The target was a TIGR02450 family Trp-rich protein from Alteromonadales.

Target sequence: MNKLNPKKLLNSKWTAVPAINKEKHFIIIEVEYDEDSNVIACVTEAIISKSQYPISWRDLKNAQNWLQGWK

Starting nanobody, numbered sequentially along the chain: QVQLVESGGSLVQPGGSLRLSCAASGRTRTILAIGWFRQAPGKEREFVAAIESVRGTTNYADSAKGRFTLSRDNTKNTVYLQMNSLKPDDTAVYYCAARLDGSLTPDQSEYRYWGQGTQVTVSS

In silico complex, binder last:
């Protein structure tokens, strides 16, 4: 399980396993919080295509699908 | 803050095909999954299928497997339900719904936003 602080999501770098639409490297470009500081939106962007995807930030904890950094 | 609009419902003959669309607008960046439900006259609303935002992972009800296919076009914020080999039992109002959590659940109480529905009628 990846350790991550939801307050540090913005601009964090990730590698998708398996690749998503043939792309491996992603960056978190948008995070939105509610009044209680819970994450209510998290958007990742593929580095090459610039395709943007809403994701559950909790999915980033699953090391079988996401690696921290660009690997 | 999210609006969903279904379209494509029609009258079709048994064995026919139909493609439904669910167009999302507003704060679409909060949507993690889109699901389809249906409600026939006199019946409870039931799960049909759902698709997850980032990986496109799908979950189909047994009644849909092999006949219905979900797909999406993220550039249009639209999810499609392709329905083949339609039967009279598929007659229902079809609703799309959006989740703000990443799980692909058949539980309708977990879906936050709902469309108004589109009628599909399968009759000779």
């Amino acid at each position: 399980m990846n350790k991550l602080n939801p307050k540090k999501l913005l601009n964090s770098k990730w590698t998708a396993v398996p690749a998503i639409n043939k792309e491996k490297h992603f960056i978190i470009i948008e995070v939105e919080y509610d009044e209680d500081s819970n994450v209510i939106a998290c958007v990742t962007e593929a580095i090459i295509s610039k395709s943007q995807y809403p994701i559950s930030w909790r999915d980033l904890k699953n090391a079988q699908n996401w690696l921290q950094g660009w690997k | 803050q999210v609006q969903l609009v279904e379209s494509g419902g029609s009258l079709v003959q048994p064995g026919g095909s139909l493609r439904l669309s669910c167009a999302a607008s507003g704060r679409t960046r909060t949507i993690l999954a889109i699901g389809w439900f249906r409600q026939a006259p006199g019946k409870e609303r039931e799960f049909v299928a759902a698709i997850e935002s980032v990986r496109g992972t799908t979950n189909y009800a047994d009644s849909a497997k092999g006949r219905f296919t979900l797909s999406r076009d993220n550039t249009k914020n639209t999810v499609y339900l392709q329905m083949n080999s339609l039967k009279p039992d598929d007659t229902a109002v079809y609703y799309c719904a959006a989740r703000l959590d990443g799980s692909l659940t058949p539980d309708q109480s977990e879906y936050r936003y709902w469309g108004q529905g589109t009628q599909v009628t399968v009759s000779s």

All structures and outcomes below came from computational prediction and assessment of the interface, and none was measured.

In the Ile31Leu/Arg99Leu mutant of the binder, predicted recognition of the target was far better, and it became the running best. Residue 31, in CDR1, only grazed target Pro54 before and after, and residue 99, in CDR3, had no stable partner in either form. The pose shifted, however. Binder Arg27 gained a salt bridge to target Glu30, binder Thr30 settled against target Ala41, and CDR2 rearranged its contacts. The benefit may therefore have been indirect, and could not be assigned to either mutation.

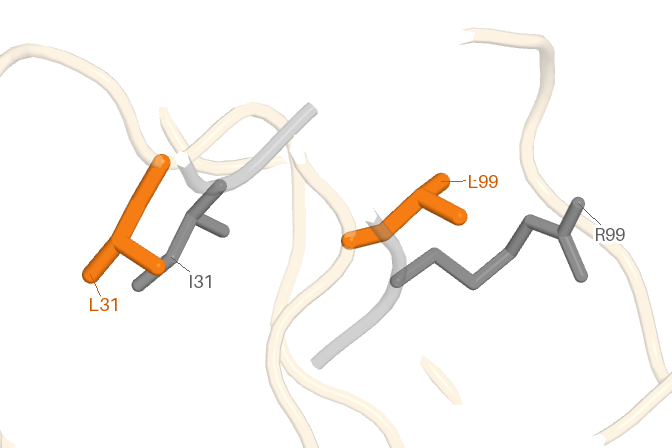
Ile31Leu and Arg99Leu are shown with old side chains gray and new ones orange; target residues, blue in other close-ups, are too distant to appear. These views use one predicted model apiece and draw its polar contacts as dashes; the description keeps to bonds found in a majority of the models.

Once Asp101Gln and Gly102Trp were in CDR3, predicted affinity was lower than for the running best. Asp101 had hydrogen-bonded to target Ser56 and the backbone of target Trp57 and Arg58, and paired with the charge of that arginine. Neutral glutamine found other contacts but could form no salt bridge. Tryptophan lay against target Arg58, giving up the glycine's backbone hydrogen bond to target Ser56, and binder Glu110 also lost its salt bridge to the arginine. New packing apparently did not repay these polar losses.

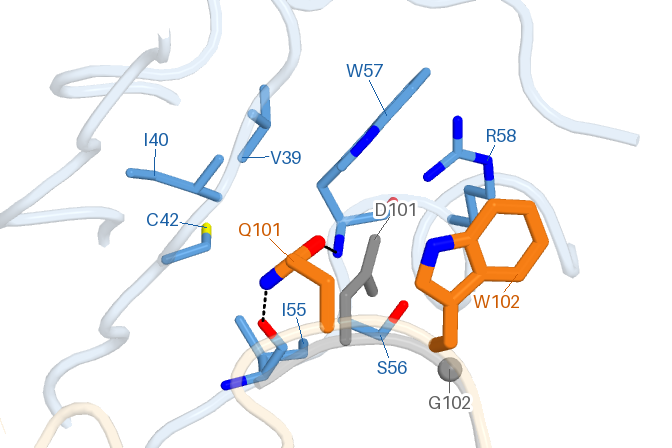
Asp101Gln and Gly102Trp are shown with target Val39, Ile40 and Ile55 through Arg58.

When the binder took on Leu32Asn and Glu52Asp, its modelled engagement was severely impaired, and no reliable pose emerged. Leu32, in CDR1, had rested on target Pro54, Ile55 and Ser56, whereas Glu52, in CDR2, had no lasting contact. Placing a polar amide on that largely nonpolar patch seemed the likelier cause.

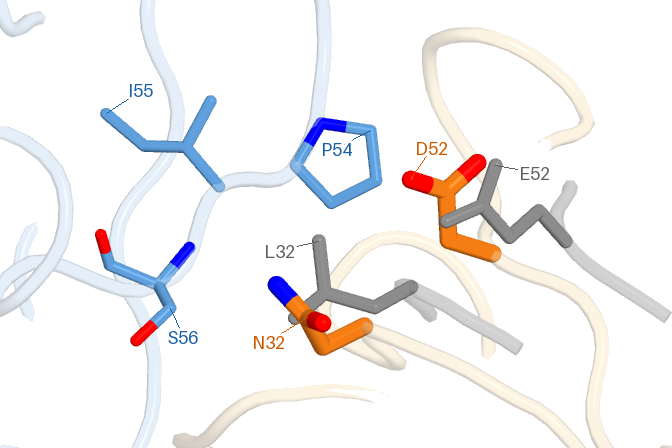
Leu32Asn and Glu52Asp are shown with target Pro54, Ile55 and Ser56.

In the Gly102Tyr/Arg112Met mutant, predicted recognition was far poorer, and the binder could not be placed with confidence. In the running best, these CDR3 residues supplied a backbone hydrogen bond to target Ser56 and packing against target Ile40, respectively. Glycine permits backbone shapes that tyrosine disfavors, but either mutation could have been responsible.

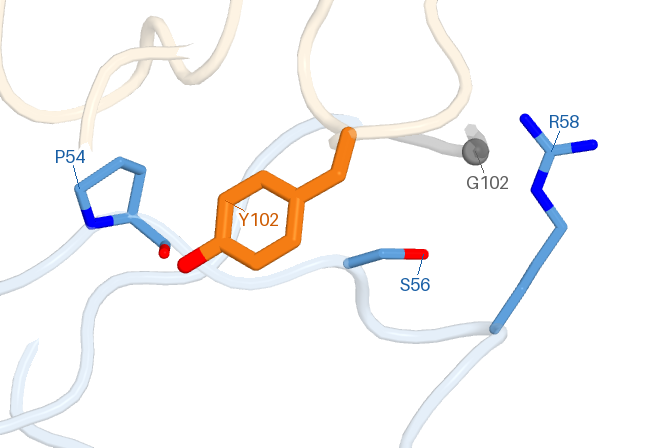
Gly102Tyr is laid onto the earlier pose beside target Pro54, Ser56 and Arg58.

Once Arg27Tyr and Leu32Tyr were in CDR1, computed affinity was much lower, with no dependable pose. The first mutation removed the charge that had paired with target Glu30. The second put a broad ring where leucine had fitted against target Pro54 through Ser56. Both were plausible costs.

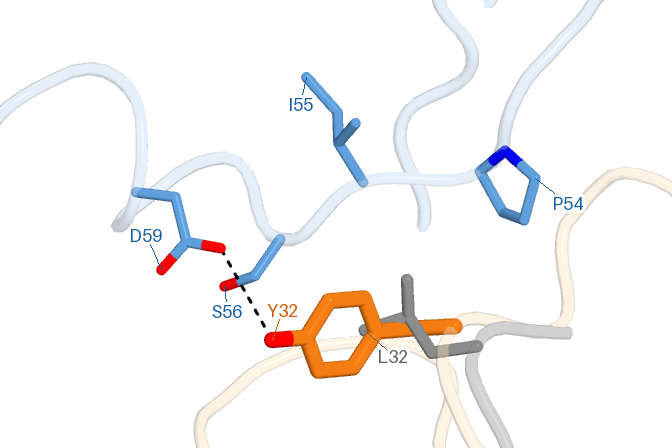
Leu32Tyr appears with target Pro54, Ile55, Ser56 and Asp59.

When the binder acquired Arg27Leu and Leu32Asp, its predicted engagement was greatly impaired, and its position became uncertain. Leucine could not keep the salt bridge to target Glu30. Aspartate brought a charge to the patch around target Ile55, where shedding its water would probably be costly.

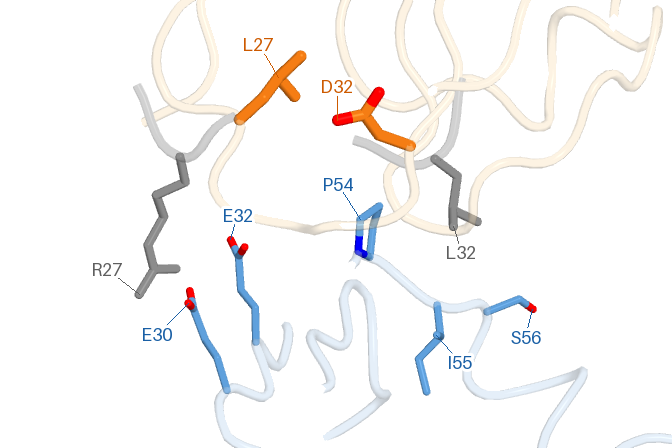
Arg27Leu and Leu32Asp are overlaid on the earlier pose with target Glu30, Glu32 and Pro54 through Ser56.

In the Arg29Lys/Asp101Pro mutant, modelled recognition was far poorer, without a trustworthy pose. Arg29, in CDR1, had formed a salt bridge to target Glu30, a hydrogen bond to target Gln52 and packing against target Val43. Lysine kept the charge but lacked arginine's reach. Proline lacked both the carboxylate and the backbone NH of Asp101, so it seemed poorly suited to the polar network around target Arg58.

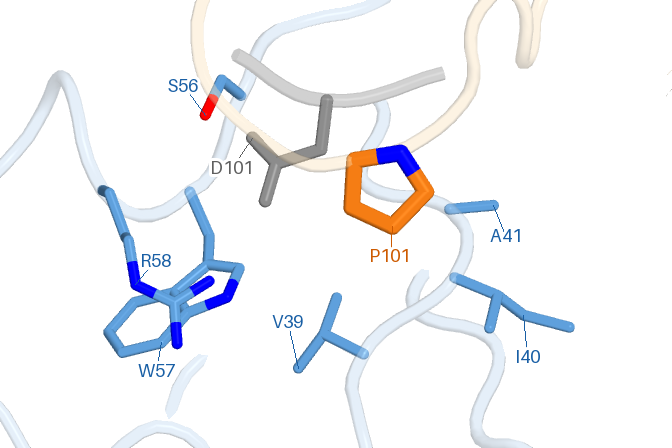
Asp101Pro is shown among target Val39 through Ala41 and Ser56 through Arg58.

With Leu32Tyr and Tyr113Asn in the sequence, affinity was predicted to be much lower, and the pose was unresolved. Tyr113, in CDR3, had only brushed target Glu32. Suspicion thus fell mainly on the loss of the well-packed leucine, although Tyr113 might also have supported its own loop.

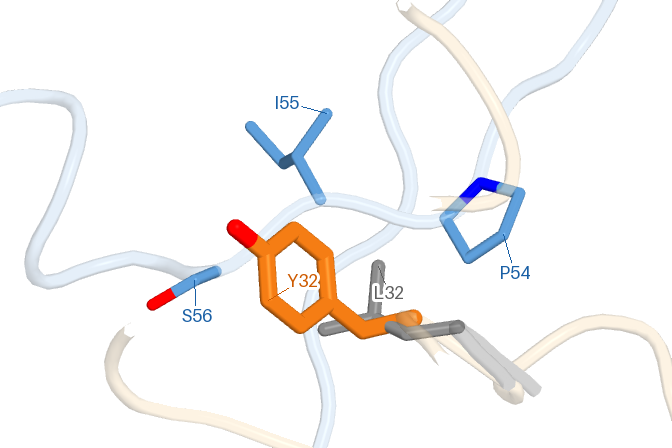
Leu32Tyr is shown beside target Pro54, Ile55 and Ser56.

When the binder took on Arg27Asn and Leu100Ile, its computed engagement was severely impaired, and no convincing complex formed. Asparagine removed the charge facing target Glu30, while isoleucine reshaped a CDR3 side chain that had leaned on target Ala41. Their effects could not be separated.

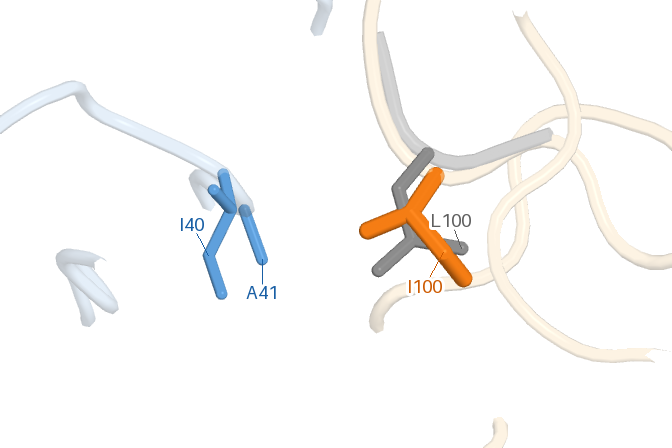
Leu100Ile appears beside target Ile40 and Ala41.

In the Asp101Glu/Gly102Asn mutant, predicted recognition was much poorer, and the pose was unreliable. Glutamate preserved the charge, but its extra methylene may have displaced the carboxylate from its partners along target Ser56 through Arg58. The loss of the flexible glycine could equally have mattered.

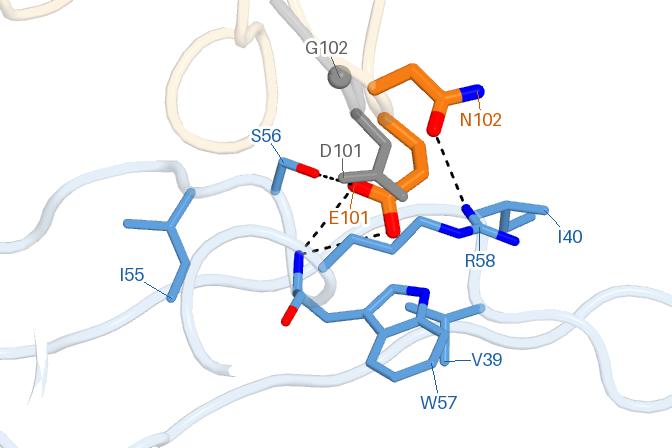
Asp101Glu and Gly102Asn are shown with target Val39, Ile40 and Ile55 through Arg58.

Once Thr30Tyr and Asp101Leu were present, expected affinity was far lower, with no credible placement of the binder. Tyrosine demanded more room where the CDR1 threonine had met target Ala41. Leucine resembled aspartate in shape, but its side chain offered neither hydrogen bonds nor a charge for target Arg58.

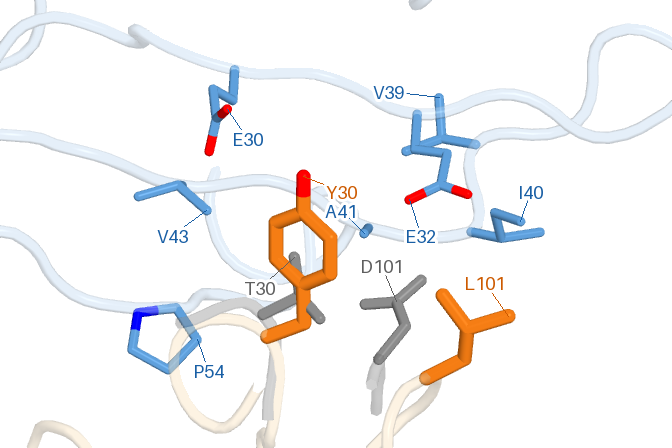
Thr30Tyr and Asp101Leu appear with target Glu30, Glu32, Val39 through Ala41, Val43 and Pro54.

When the binder acquired Arg29Lys and Asp101Tyr, its modelled engagement was greatly impaired, and the pose was again uncertain. Altering the partners of target Glu30 and Arg58 together may have loosened both CDR1 and CDR3.

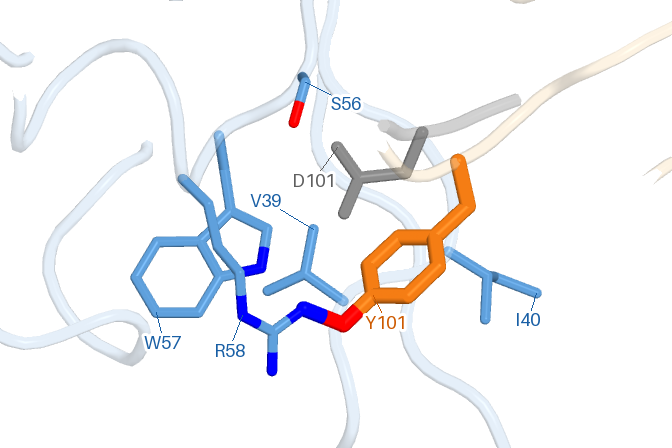
Asp101Tyr is shown with target Val39, Ile40 and Ser56 through Arg58.

In the Thr30Gly/Arg112Tyr mutant, predicted recognition was better, and both mutations joined the running best. Where threonine had pressed on target Ala41, glycine lightly skimmed target Ala41 through Val43 and Pro54. Tyrosine kept the arginine's packing against target Ile40, which binder Leu100 now also reached, although binder Arg29, Val54 and Asp101 each lost some packing. Better nonpolar coverage of target Ile40 was a possible explanation, but neither mutation was tested alone.

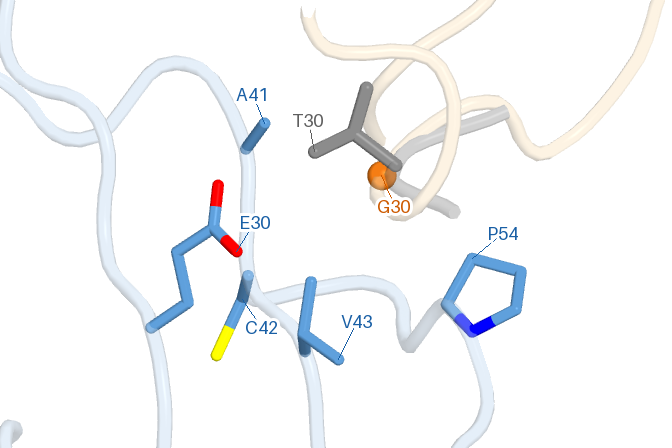
Thr30Gly appears with target Glu30, Ala41, Cys42, Val43 and Pro54.

Once Leu32Asp was introduced into this new running best, predicted affinity was far lower, and the binder had no reliable pose. Here the mutation stood alone, so the loss could be assigned to it. The surface at target Pro54 through Ser56 apparently suited a hydrophobic side chain far more than a short, charged one.

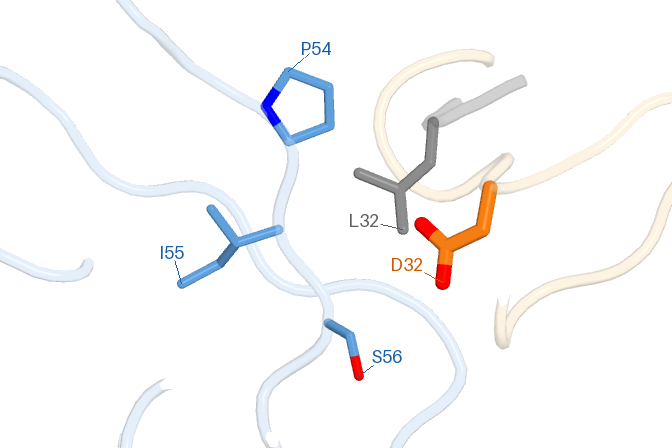
Leu32Asp is shown against target Pro54, Ile55 and Ser56.

When the binder took on Leu100Val, its predicted engagement was enhanced, and this mutant became the running best. Valine stayed against target Ile40 but let go of target Ala41. Binder Asp101 gained a hydrogen bond to target Trp57, and binder Tyr112 gained packing and a hydrogen bond with target Asp34, while binder Tyr113 lost a hydrogen bond to target Glu32. The shorter side chain may have let its CDR3 neighbors seat more favorably.

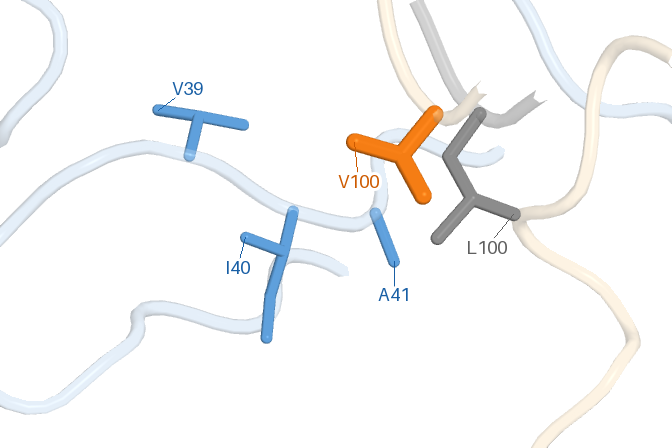
Leu100Val appears with target Val39, Ile40 and Ala41.

In the Gly102Ala/Tyr113Leu mutant, computed recognition was far poorer, and no pose could be trusted. Tyr113 had made only glancing contact with target Ile40, whereas Gly102 held the backbone hydrogen bond to target Ser56. Even a methyl group may have disturbed that backbone, though a structural role for the tyrosine remained possible.

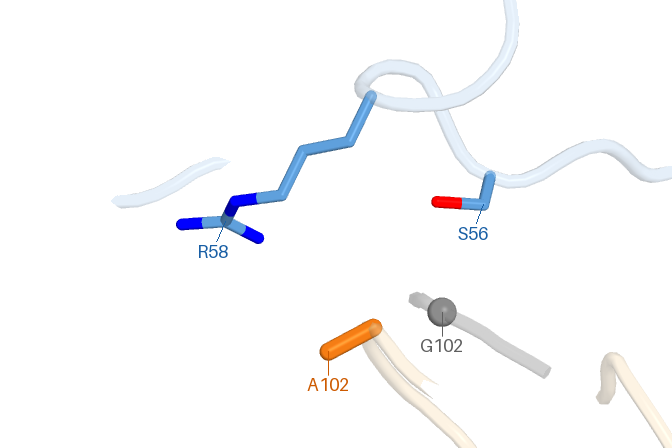
Gly102Ala is shown beside target Ser56 and Arg58.

With Arg27His and Gly102Ser in the sequence, modelled affinity was lower. In the running best, Arg27 now formed its salt bridge with target Glu32, which the shorter, mostly neutral histidine scarcely reached. Serine lost the backbone hydrogen bond to target Ser56, and neighboring binder Asp101 altered its bonding to target Arg58. Each mutation removed a polar contact, so both may have contributed.

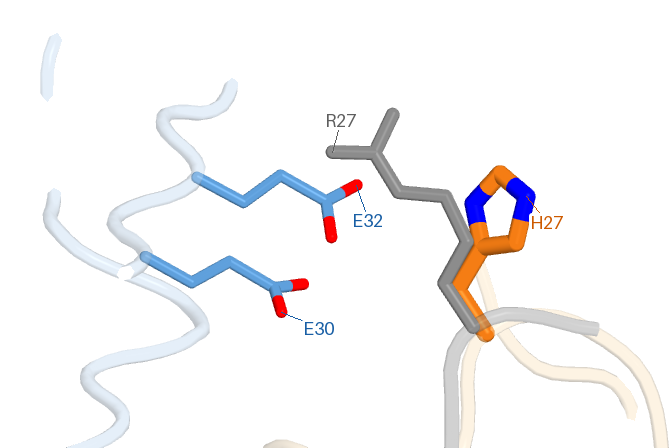
Arg27His appears with target Glu30 and Glu32.

When the binder took on Asp101Tyr alone, its predicted engagement was impaired. The ring still lay against target Arg58, but the salt bridge and the hydrogen bonds along target Ser56 through Arg58 disappeared. Binder Tyr112 also lost its packing against target Asp34. This single mutation suggested that aromatic bulk could not replace a compact carboxylate here.

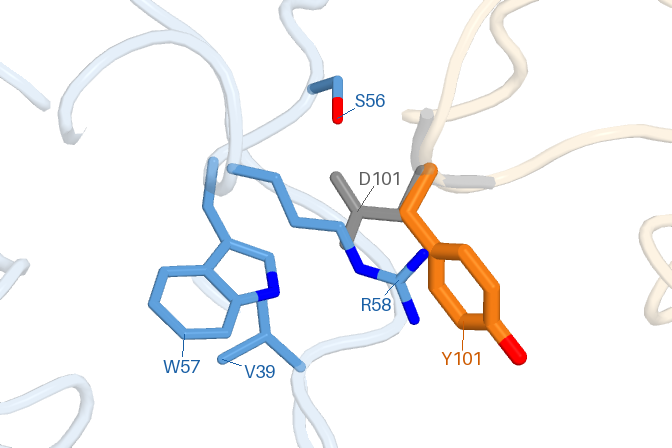
Asp101Tyr is shown with target Val39, Ser56, Trp57 and Arg58.

In the Val54Pro/Tyr112Lys mutant, predicted recognition was far poorer. In CDR2, the new proline kept the valine's contact with target Tyr53 but not with target Pro54. Lysine formed a salt bridge to target Asp34, yet gave up the tyrosine's packing there and on target Ile40. Binder Gln1 also lost a backbone hydrogen bond to target Glu32. The new charge pair evidently did not offset the combined losses.

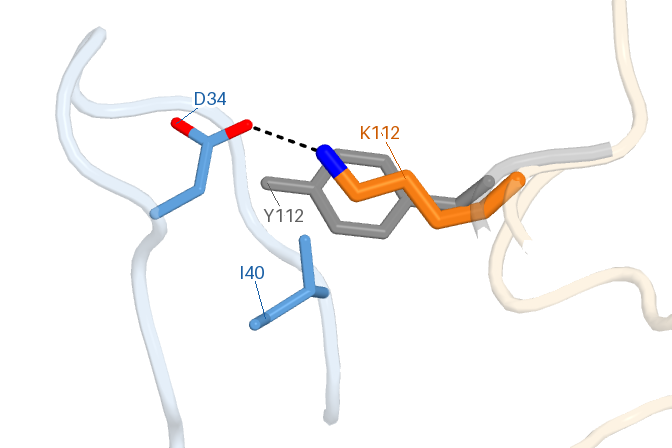
Tyr112Lys appears beside target Asp34 and Ile40.

The best design overall carried Thr30Gly, Ile31Leu, Arg99Leu, Leu100Val and Arg112Tyr. It was predicted to bind far better than the starting nanobody, with a confidently modelled interface.

Final sequence: QVQLVESGGSLVQPGGSLRLSCAASGRTRGLLAIGWFRQAPGKEREFVAAIESVRGTTNYADSAKGRFTLSRDNTKNTVYLQMNSLKPDDTAVYYCAALVDGSLTPDQSEYYYWGQGTQVTVSS

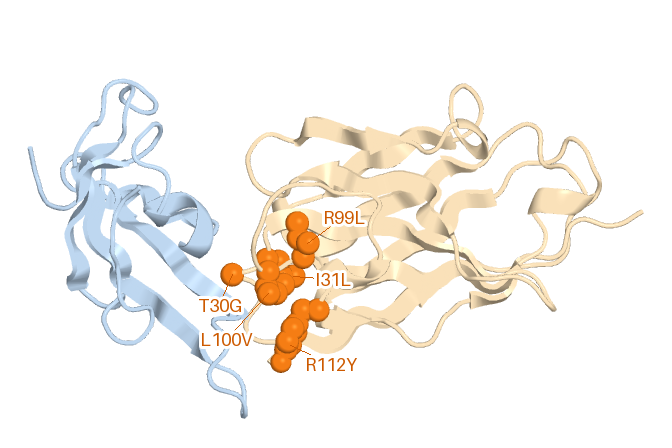
The final complex is shown with the target pale blue, the binder pale orange and the side chains that differ from the start as orange spheres.

The predictions favored a binder that matched this target's charged sites and covered the nonpolar patches beside them. In CDR1, that meant arginines at 27 and 29 for target Glu32 and Glu30, and leucine at 32 for target Pro54 through Ser56. In CDR2, Val54 covered target Tyr53 and Pro54. In CDR3, they favored aspartate at 101 and glycine at 102 along target Ser56 through Arg58, supported by binder Glu110. Target Ile40 was best served by a small hydrophobic residue at binder position 100 and a tyrosine at 112 that also reached target Asp34. Binder Gly30, Leu31, Leu99 and Tyr112 were favored only as members of paired mutations.

The clearest changes to avoid, each predicted to be harmful alone, were aspartate at binder position 32 and tyrosine at 101. Every other replacement of binder Leu32 or Asp101 also fared poorly, as did every replacement of binder Arg27, Arg29, Gly102 or Tyr113, though always alongside a second mutation.